Substitutions in a minibinder against a hydroxylase domain protein

The starting design is an 87-residue minibinder with a short N-terminal strand and three helices. The strand runs along its target, an aspartyl/asparaginyl/proline hydroxylase domain-containing protein, while the first and third helices rest on the adjoining surface. All structures and outcomes here come from computer prediction, and none has been confirmed by experiment.

Target sequence: MRYDLEIIKRELTTLPWYKNQIYLQGSSKDMDPIEPTIGQNYLVVDETENKYNIPLFDIPYINGILEEHKLVRTRLMKMKPKTCYYWHNDKTKRLHIPIETHKHCFLLLGDERVHLPADGTAYVIDTTQKHTALNCSKIDRIHIVGAFQ

Starting binder sequence: GDDYKVPGHGSGGKINREDLREFFELVDEFADIEDDEENEEDMRERFRRLLKKVRRLKKKRESRGEDDEMLFMLIEVLMEMIEEALQ

The predicted pose of the binder on its target:
Amino acid sequence: MRYDLEIIKRELTTLPWYKNQIYLQGSSKDMDPIEPTIGQNYLVVDETENKYNIPLFDIPYINGILEEHKLVRTRLMKMKPKTCYYWHNDKTKRLHIPIETHKHCFLLLGDERVHLPADGTAYVIDTTQKHTALNCSKIDRIHIVGAFQ
Amino acid sequence: GDDYKVPGHGSGGKINREDLREFFELVDEFADIEDDEENEEDMRERFRRLLKKVRRLKKKRESRGEDDEMLFMLIEVLMEMIEEALQ
Repeated sequence: MRYDLEIIKRELTTLPWYKNQIYLQGSSKDMDPIEPTIGQNYLVVDETENKYNIPLFDIPYINGILEEHKLVRTRLMKMKPKTCYYWHNDKTKRLHIPIETHKHCFLLLGDERVHLPADGTAYVIDTTQKHTALNCSKIDRIHIVGAFQ
Repeated sequence: GDDYKVPGHGSGGKINREDLREFFELVDEFADIEDDEENEEDMRERFRRLLKKVRRLKKKRESRGEDDEMLFMLIEVLMEMIEEALQ
């Protein structure tokens, strides 16, 4: 599962970029890709992620990856320096493609600490277990993150 | 994932916002030590002093009897980073 990171980055430069995330797939072509849910909360409570299955941008290389893996609700996500998130569980596993990162950006999966390098690899992460993320670096961590059905 | 709350925002966990800030100030000190061009012995001494500060933060939280699993995990990560740098 290794992709051409330069092609991915080139396609990503064509996107508008706001705040902490932008949806690459939505529930309709007209969905606002930037904070389509309320405020700083990212998920519409109690709704399946599967409805977010319509590509929102003309980014054919990335869209091919999303289709290959049958991903839904895929987003480009930014984690600011010196931040972390609370422990939580996702409903399904996630696919991560690191775009910009640092050796001191970590995923914490139960008791394991993992760094995902930006080398074009798509990583399948079992986020249904207790997990979080930590950015101990001075740069933004930017990943493509898609949900499995 | 992607549907989680940032610590210190609303009701999510027990992590104290000032303790989280203190943690990241220590992370900044780690980065400063890595970025400075000093001889190896001076660098090692700065890392040893930083480790001592991190251990004090850990003890401060333990003595208050607070059960903050997340903060302790963050502290363990920083201690591991420092120990790796001292090898």

The binder's Lys5 pairs backbone to backbone with target Tyr86, and its Pro7 lies against target Cys84, Tyr85 and Tyr86. Binder Phe24, Met70, Leu74, Val77 and Met81 cover a largely nonpolar patch that includes target Trp87, Phe106, Leu108 and Leu134. Around it, acidic binder side chains form salt bridges with target lysines and arginines. Every substitution below is in the binder.

Here is how the Leu20Trp and Glu84Asp variant fares: it is predicted to bind far worse than the start. Trp20, in the first helix, reaches target Cys84, which leucine only grazed, but binder Phe24 leaves target Leu134. The shorter Asp84 keeps the salt bridge to target Arg113. The bulky indole may crowd its neighbours, although neither substitution is tested alone.

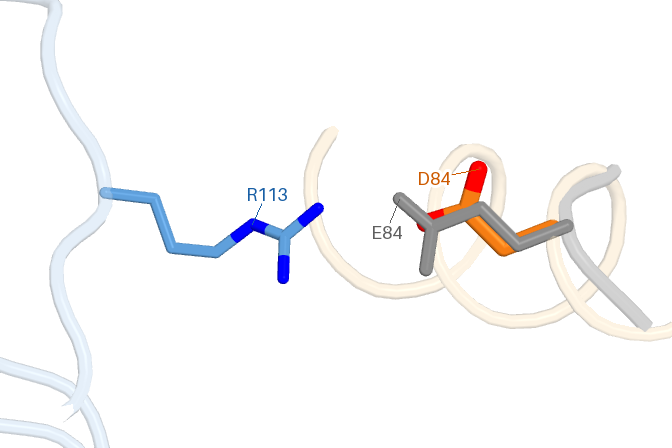
Glu84Asp beside target Arg113, with the old side chain gray, the new one orange and target residues blue. Each close-up shows one of several predicted models, with close polar atoms joined by dashes; a bond that most other predictions lack is treated as absent in the text.

For Leu74Phe with Glu80Lys, the computed verdict is neutral for binding. Both sit in the third helix. Phe74 retains target Cys84 and Leu134 and adds Leu108, while Lys80 lies against target Arg113 without the former salt bridge. Extra nonpolar contact may offset the lost charge pair, or both may matter little.

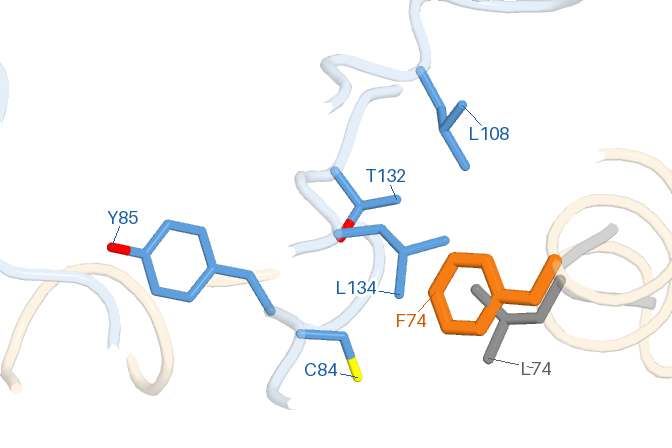
Leu74Phe among target Cys84, Leu108 and Leu134.

After Asp3Glu, Phe30Leu, Met70Phe and Leu74Phe, predicted binding deteriorates sharply. In the N-terminal loop, Glu3 loses the salt bridges to target Arg73, Arg75 and Arg94 yet stays near the like-charged Asp90. Leu30 hardly reaches target His104, and the binder's Lys5 backbone pairing goes. Both new phenylalanines keep the earlier partners, so the losses elsewhere seem likelier causes.

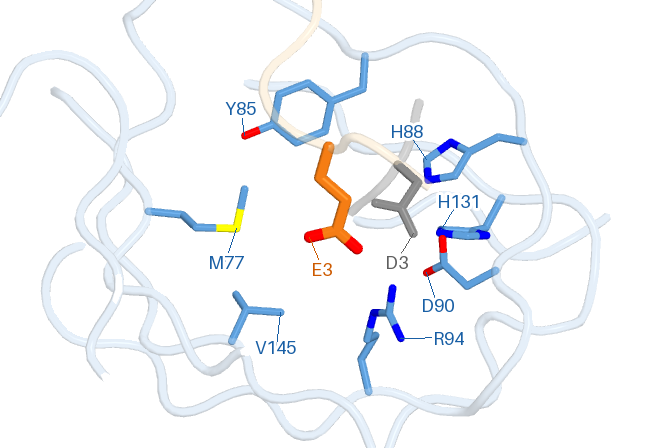
Asp3Glu near target Asp90 and Arg94, with the old binder laid onto the new pose.

The binder with Tyr4Phe and Ile15Arg is predicted to match the best design so far, still the start. The pose shifts, and Phe4 moves from target Tyr85 and His88 to Tyr42. Loop residue Arg15 gains a backbone hydrogen bond to target Cys84 as binder Lys5 loses its own to target Tyr86, perhaps an even exchange.

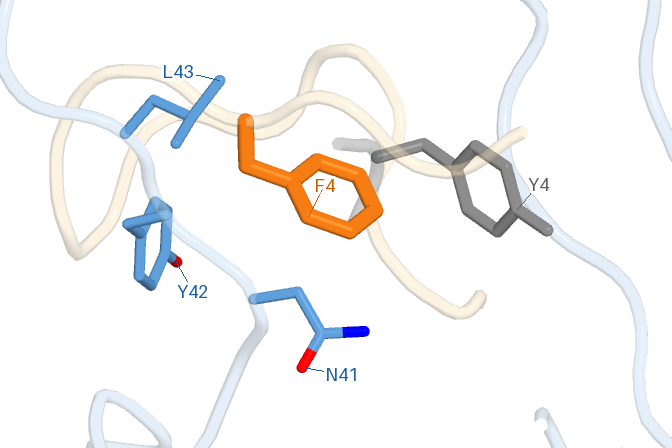
Tyr4Phe near target Tyr42, with the old binder laid onto the new pose.

The Leu20Ile and Glu69Arg variant is expected to bind about as well as the start. Ile20 has no lasting contact. Reversing the charge at position 69, in the third helix, swaps a salt bridge with target Lys130 for one with target Asp111, so this edge seems to accommodate either sign. Binder Asp32 and Glu34 lose their salt bridges at no evident net cost.

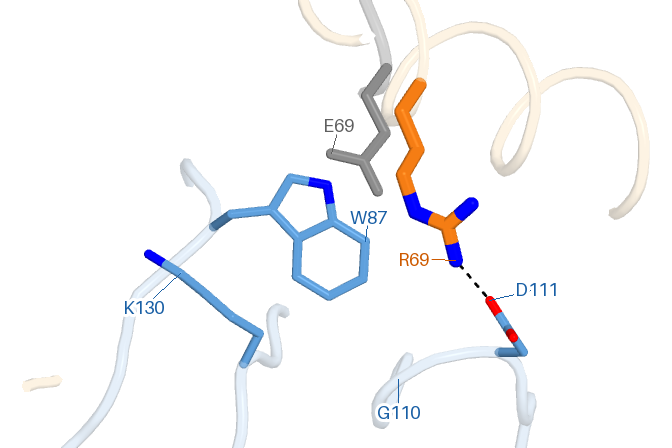
Glu69Arg with target Asp111 and Lys130.

With Ile15Phe, Ala31Gln, Glu80Asp and Met81Phe, the computed verdict is strongly destabilizing for binding. No reliable pose emerges, so the new contacts cannot be read. Met81 had fitted against target His104, Phe106 and Cys136, where a rigid ring might be awkward, but any of these substitutions could be responsible.

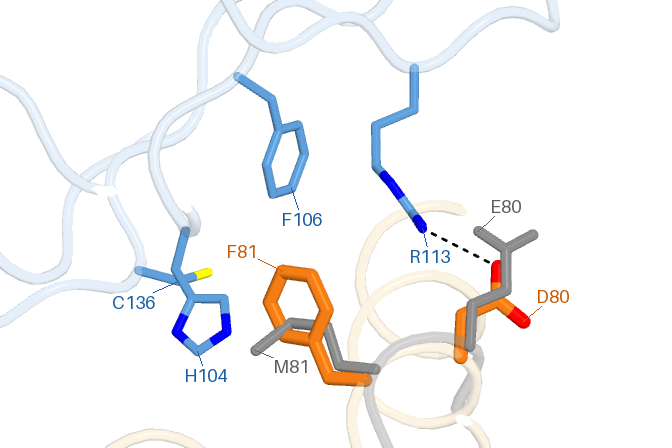
Met81Phe and Glu80Asp with target His104, Phe106, Arg113 and Cys136.

Following Pro7Arg and Val27Leu, predicted binding falls steeply. Unlike proline, arginine has a backbone NH to donate, and in a shifted pose Arg7 pairs with target Cys84 and Tyr86. Leu27 still touches target Cys136, but binder Lys5 loses its pairing and Asp28 packs less against target Lys82. The contacts do not readily explain so large a drop.

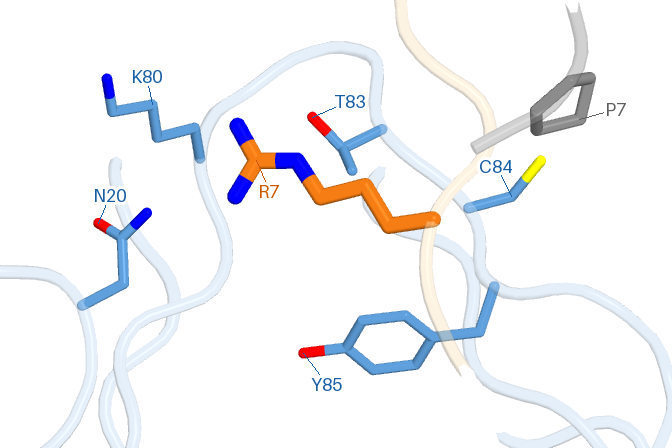
Pro7Arg along target Thr83, Cys84 and Tyr85, with the old binder laid onto the new pose.

The binder carrying Val6Ile and Met81Val is predicted to underperform the start. In the strand, Ile6 gives up target Tyr85 and only brushes Cys84. Val81 keeps target Phe106 but loses His104 and Cys136, suggesting that a short, branched side chain cannot span what methionine did.

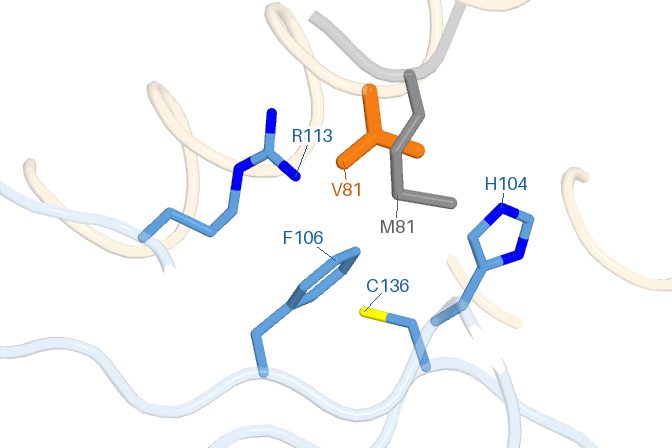
Met81Val facing target His104, Phe106 and Cys136.

As for Pro7Lys, Gly8Asn, Phe24Lys and Glu34Leu, this variant is predicted to bind far worse and settles into no dependable pose. Phe24 had rested on target Lys82, Thr83 and Leu134, so lysine would bring positive charge beside another lysine. Leu34 also cannot form the salt bridge to target Lys103. Both are plausible costs, though neither is isolated.

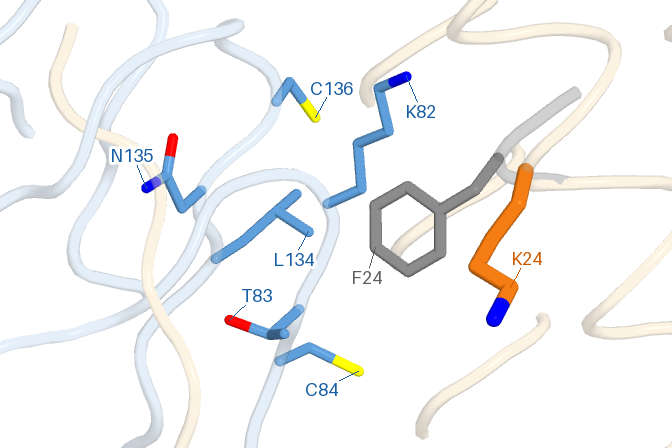
Phe24Lys near target Lys82, Thr83 and Leu134, with the variant laid onto the earlier design's pose.

For Pro7Ile with Met70Leu, the computed verdict is stabilizing for binding. The pose shifts: Ile7 pairs with the backbone of target Cys84 and Tyr86 and packs against Thr83 and Tyr85, while binder Lys5 now pairs with target Lys82 and Cys84. Leu70 keeps target Tyr86 and Trp87 but releases Cys84. The longer strand pairing, which the Pro7Arg variant lacked, probably outweighs binder Asp3 leaving target Arg73 and Arg75. Both substitutions are carried forward.

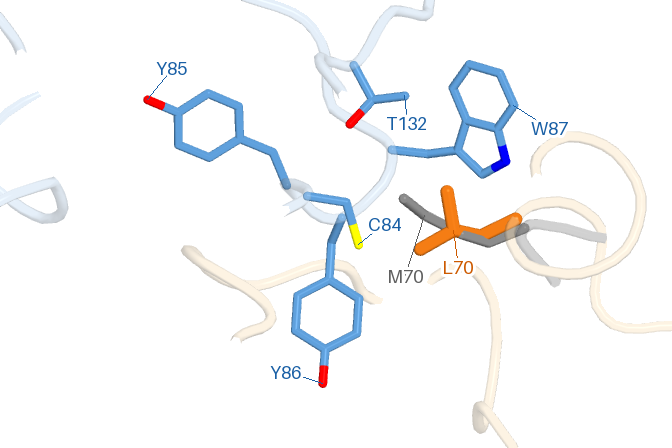
Met70Leu beside target Cys84, Tyr86 and Trp87.

After Asp28Asn and Glu84Tyr, predicted binding drops far below the best design so far. Asn28, in the first helix, keeps a hydrogen bond to target Lys82 in place of the salt bridge. Tyr84 abandons target Arg113 and finds no stable partner. Removing both negative charges probably weakens the match to this basic surface.

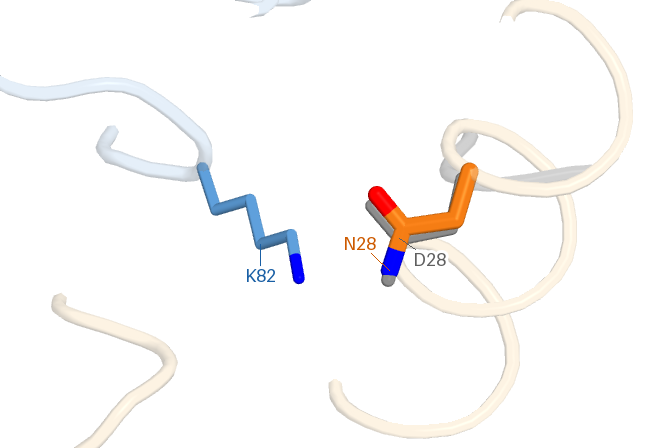
Asp28Asn next to target Lys82.

The binder with Lys5Arg and Ala31Met is predicted to outbind the best design so far. Arg5 preserves the strand pairing, lies against target Lys80 and Thr83, and adds hydrogen bonds to Thr83 and the Pro81 backbone, a role that suits its guanidinium group. Met31 extends the first helix's contact from target Lys138 to Ser137. Either could contribute, and both are kept.

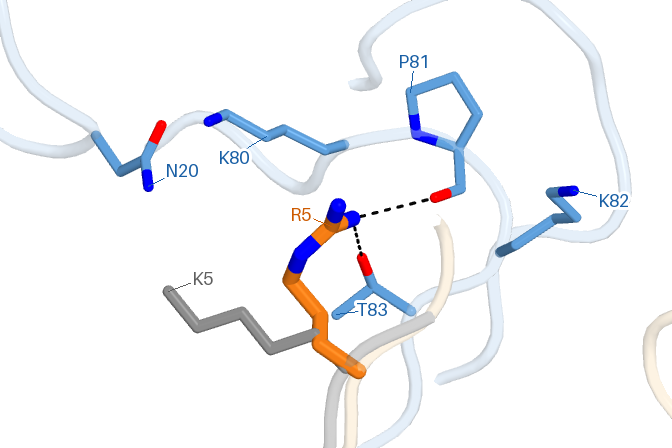
Lys5Arg among target Lys80, Pro81 and Thr83.

The variant combining Asp3Tyr, Tyr4Phe, Phe24Leu and Val77Ile is expected to bind far worse. Tyr3 loses the salt bridge that aspartate now makes with target Lys82, Phe4 leaves that lysine, and the smaller Leu24 scarcely reaches it. Ile77 loses target Phe106, and binder Arg5 loses its added hydrogen bonds. The damage appears to be spread across the interface.

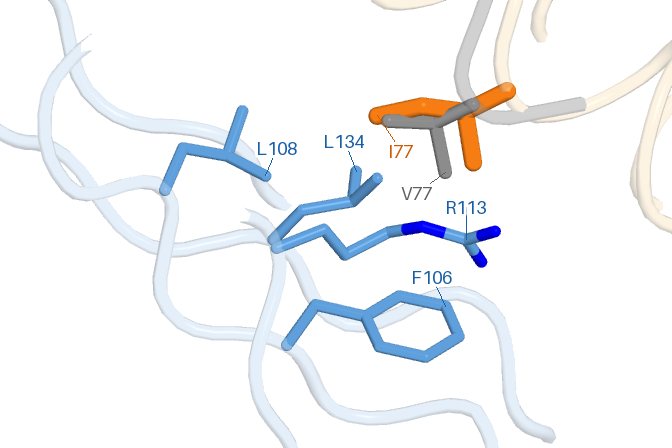
Val77Ile with target Phe106, Leu108, Arg113 and Leu134.

With Tyr4Phe, His9Tyr, Glu34Tyr and Lys59Arg, the computed verdict is neutral. Phe4 loosens from target Lys82, while loop residue Tyr9 finds target Tyr42. Tyr34 replaces the salt bridge to target Lys103 with a hydrogen bond and lies against Lys103 and His104, which may compensate. Position 59, in the second helix, stays off the interface. None is retained.

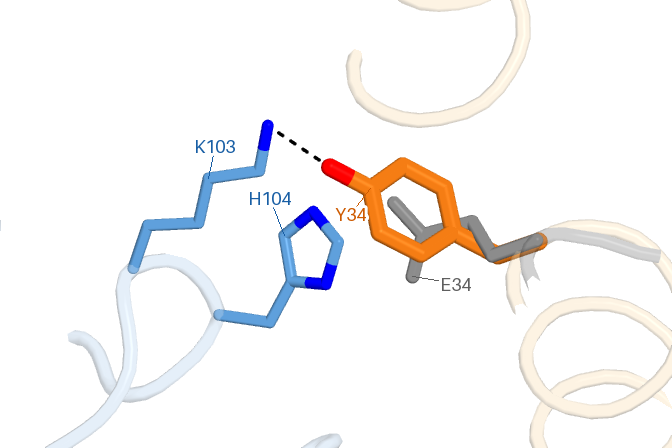
Glu34Tyr beside target Lys103 and His104.

Predicted binding after Ile7Ser and Phe30Leu deteriorates. Ser7 keeps the backbone pairing but loses target Thr83, and binder Arg5 loses its hydrogen bonds to target Pro81 and Thr83. Leu30 again falls almost out of reach of target His104. Backbone pairing alone seems insufficient when these side chains shrink.

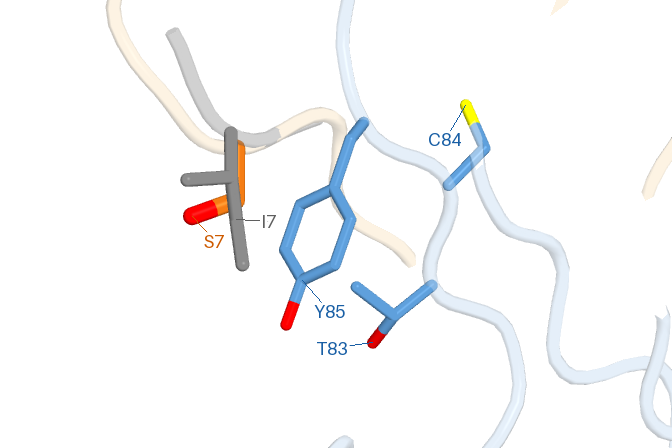
Ile7Ser along target Thr83, Cys84 and Tyr85.

The binder with Val6Ile, Gly13Asp, Phe24Trp and Met73Ala is predicted to surpass the best design so far. Trp24 gives up target Leu134 but spreads across Lys82, Thr83, Cys84, Asn135 and Cys136. In the shifted strand, Ile6 adds target Tyr85 to Cys84 and Tyr86, unlike its earlier showing. Loop residue Asp13 meets target Trp87, and Ala73 keeps that tryptophan while releasing Leu108 and Asp111. The broad indole is an appealing explanation, but the credit cannot be divided. All four are carried forward.

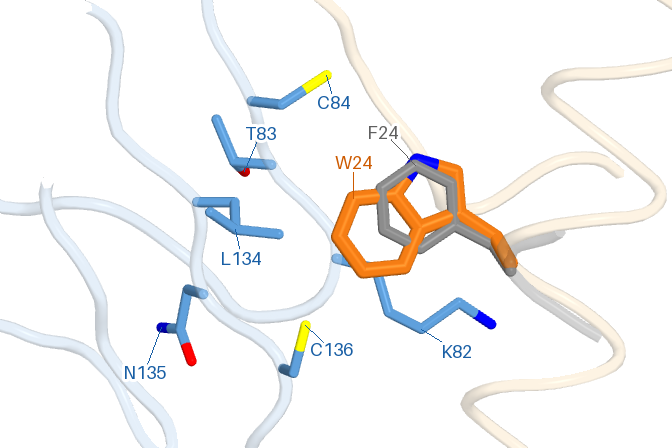
Phe24Trp against target Lys82, Thr83, Cys84, Asn135 and Cys136.

The Ile7Leu, Gly10Thr, Val27His and Met31Gln variant is predicted to bind far worse. Leu7 keeps isoleucine's contacts, and Thr10 loses a faint touch on target Tyr86. His27 and Gln31 both hydrogen-bond to the backbone of target Cys136, yet binder Trp24 withdraws from target Thr83 and Cys84, and Arg5 loses its bond to Thr83. The new polar groups may displace better packing.

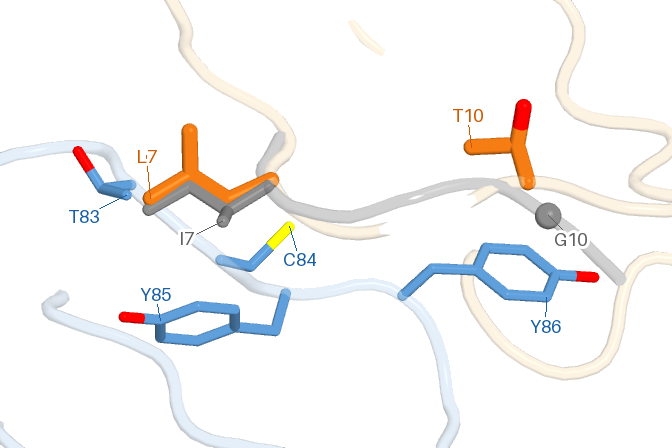
Ile7Leu and Gly10Thr near target Thr83, Tyr85 and Tyr86.

The best design overall carries Lys5Arg, Val6Ile, Pro7Ile, Gly13Asp, Phe24Trp, Ala31Met, Met70Leu and Met73Ala. It is predicted to bind far better than the start, with a confidently modelled interface.

Final binder sequence: GDDYRIIGHGSGDKINREDLREFWELVDEFMDIEDDEENEEDMRERFRRLLKKVRRLKKKRESRGEDDELLFALIEVLMEMIEEALQ

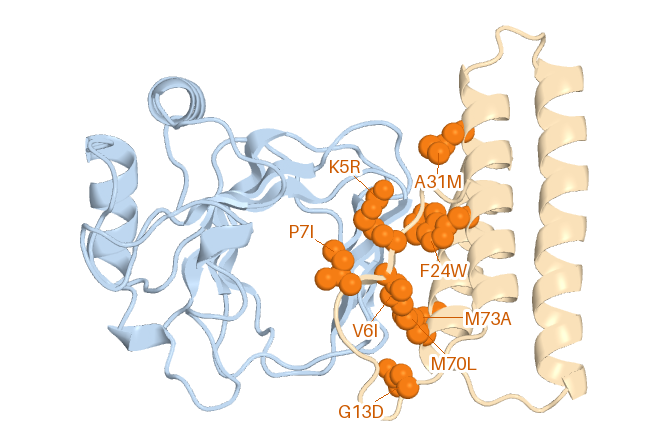
The whole final complex, with the target pale blue, the binder pale orange and side chains that differ from the start as orange spheres.

Against this target, the predictions favor a binder strand paired along target Lys82 to Tyr86, with arginine at binder position 5 and isoleucines at 6 and 7. In the first helix they favor a large aromatic at 24, phenylalanine at 30 and nonpolar residues at 27 and 31. In the third, Leu70, Leu74, Val77 and a long, flexible Met81 cover the nonpolar patch. Acids at 3 and 28 face target Lys82, and one at 84 faces target Arg113, while positions 34, 69 and 80 appear more tolerant.

The predictions disfavor variants that shrink positions 7, 24, 30 or 81, put positive charge at 7 or 24, make 27 and 31 polar together, or remove the acids at 28 and 84 together. Because substitutions always came in groups, these preferences remain inferences, and a new hydrogen bond should always be weighed against the packing lost around it.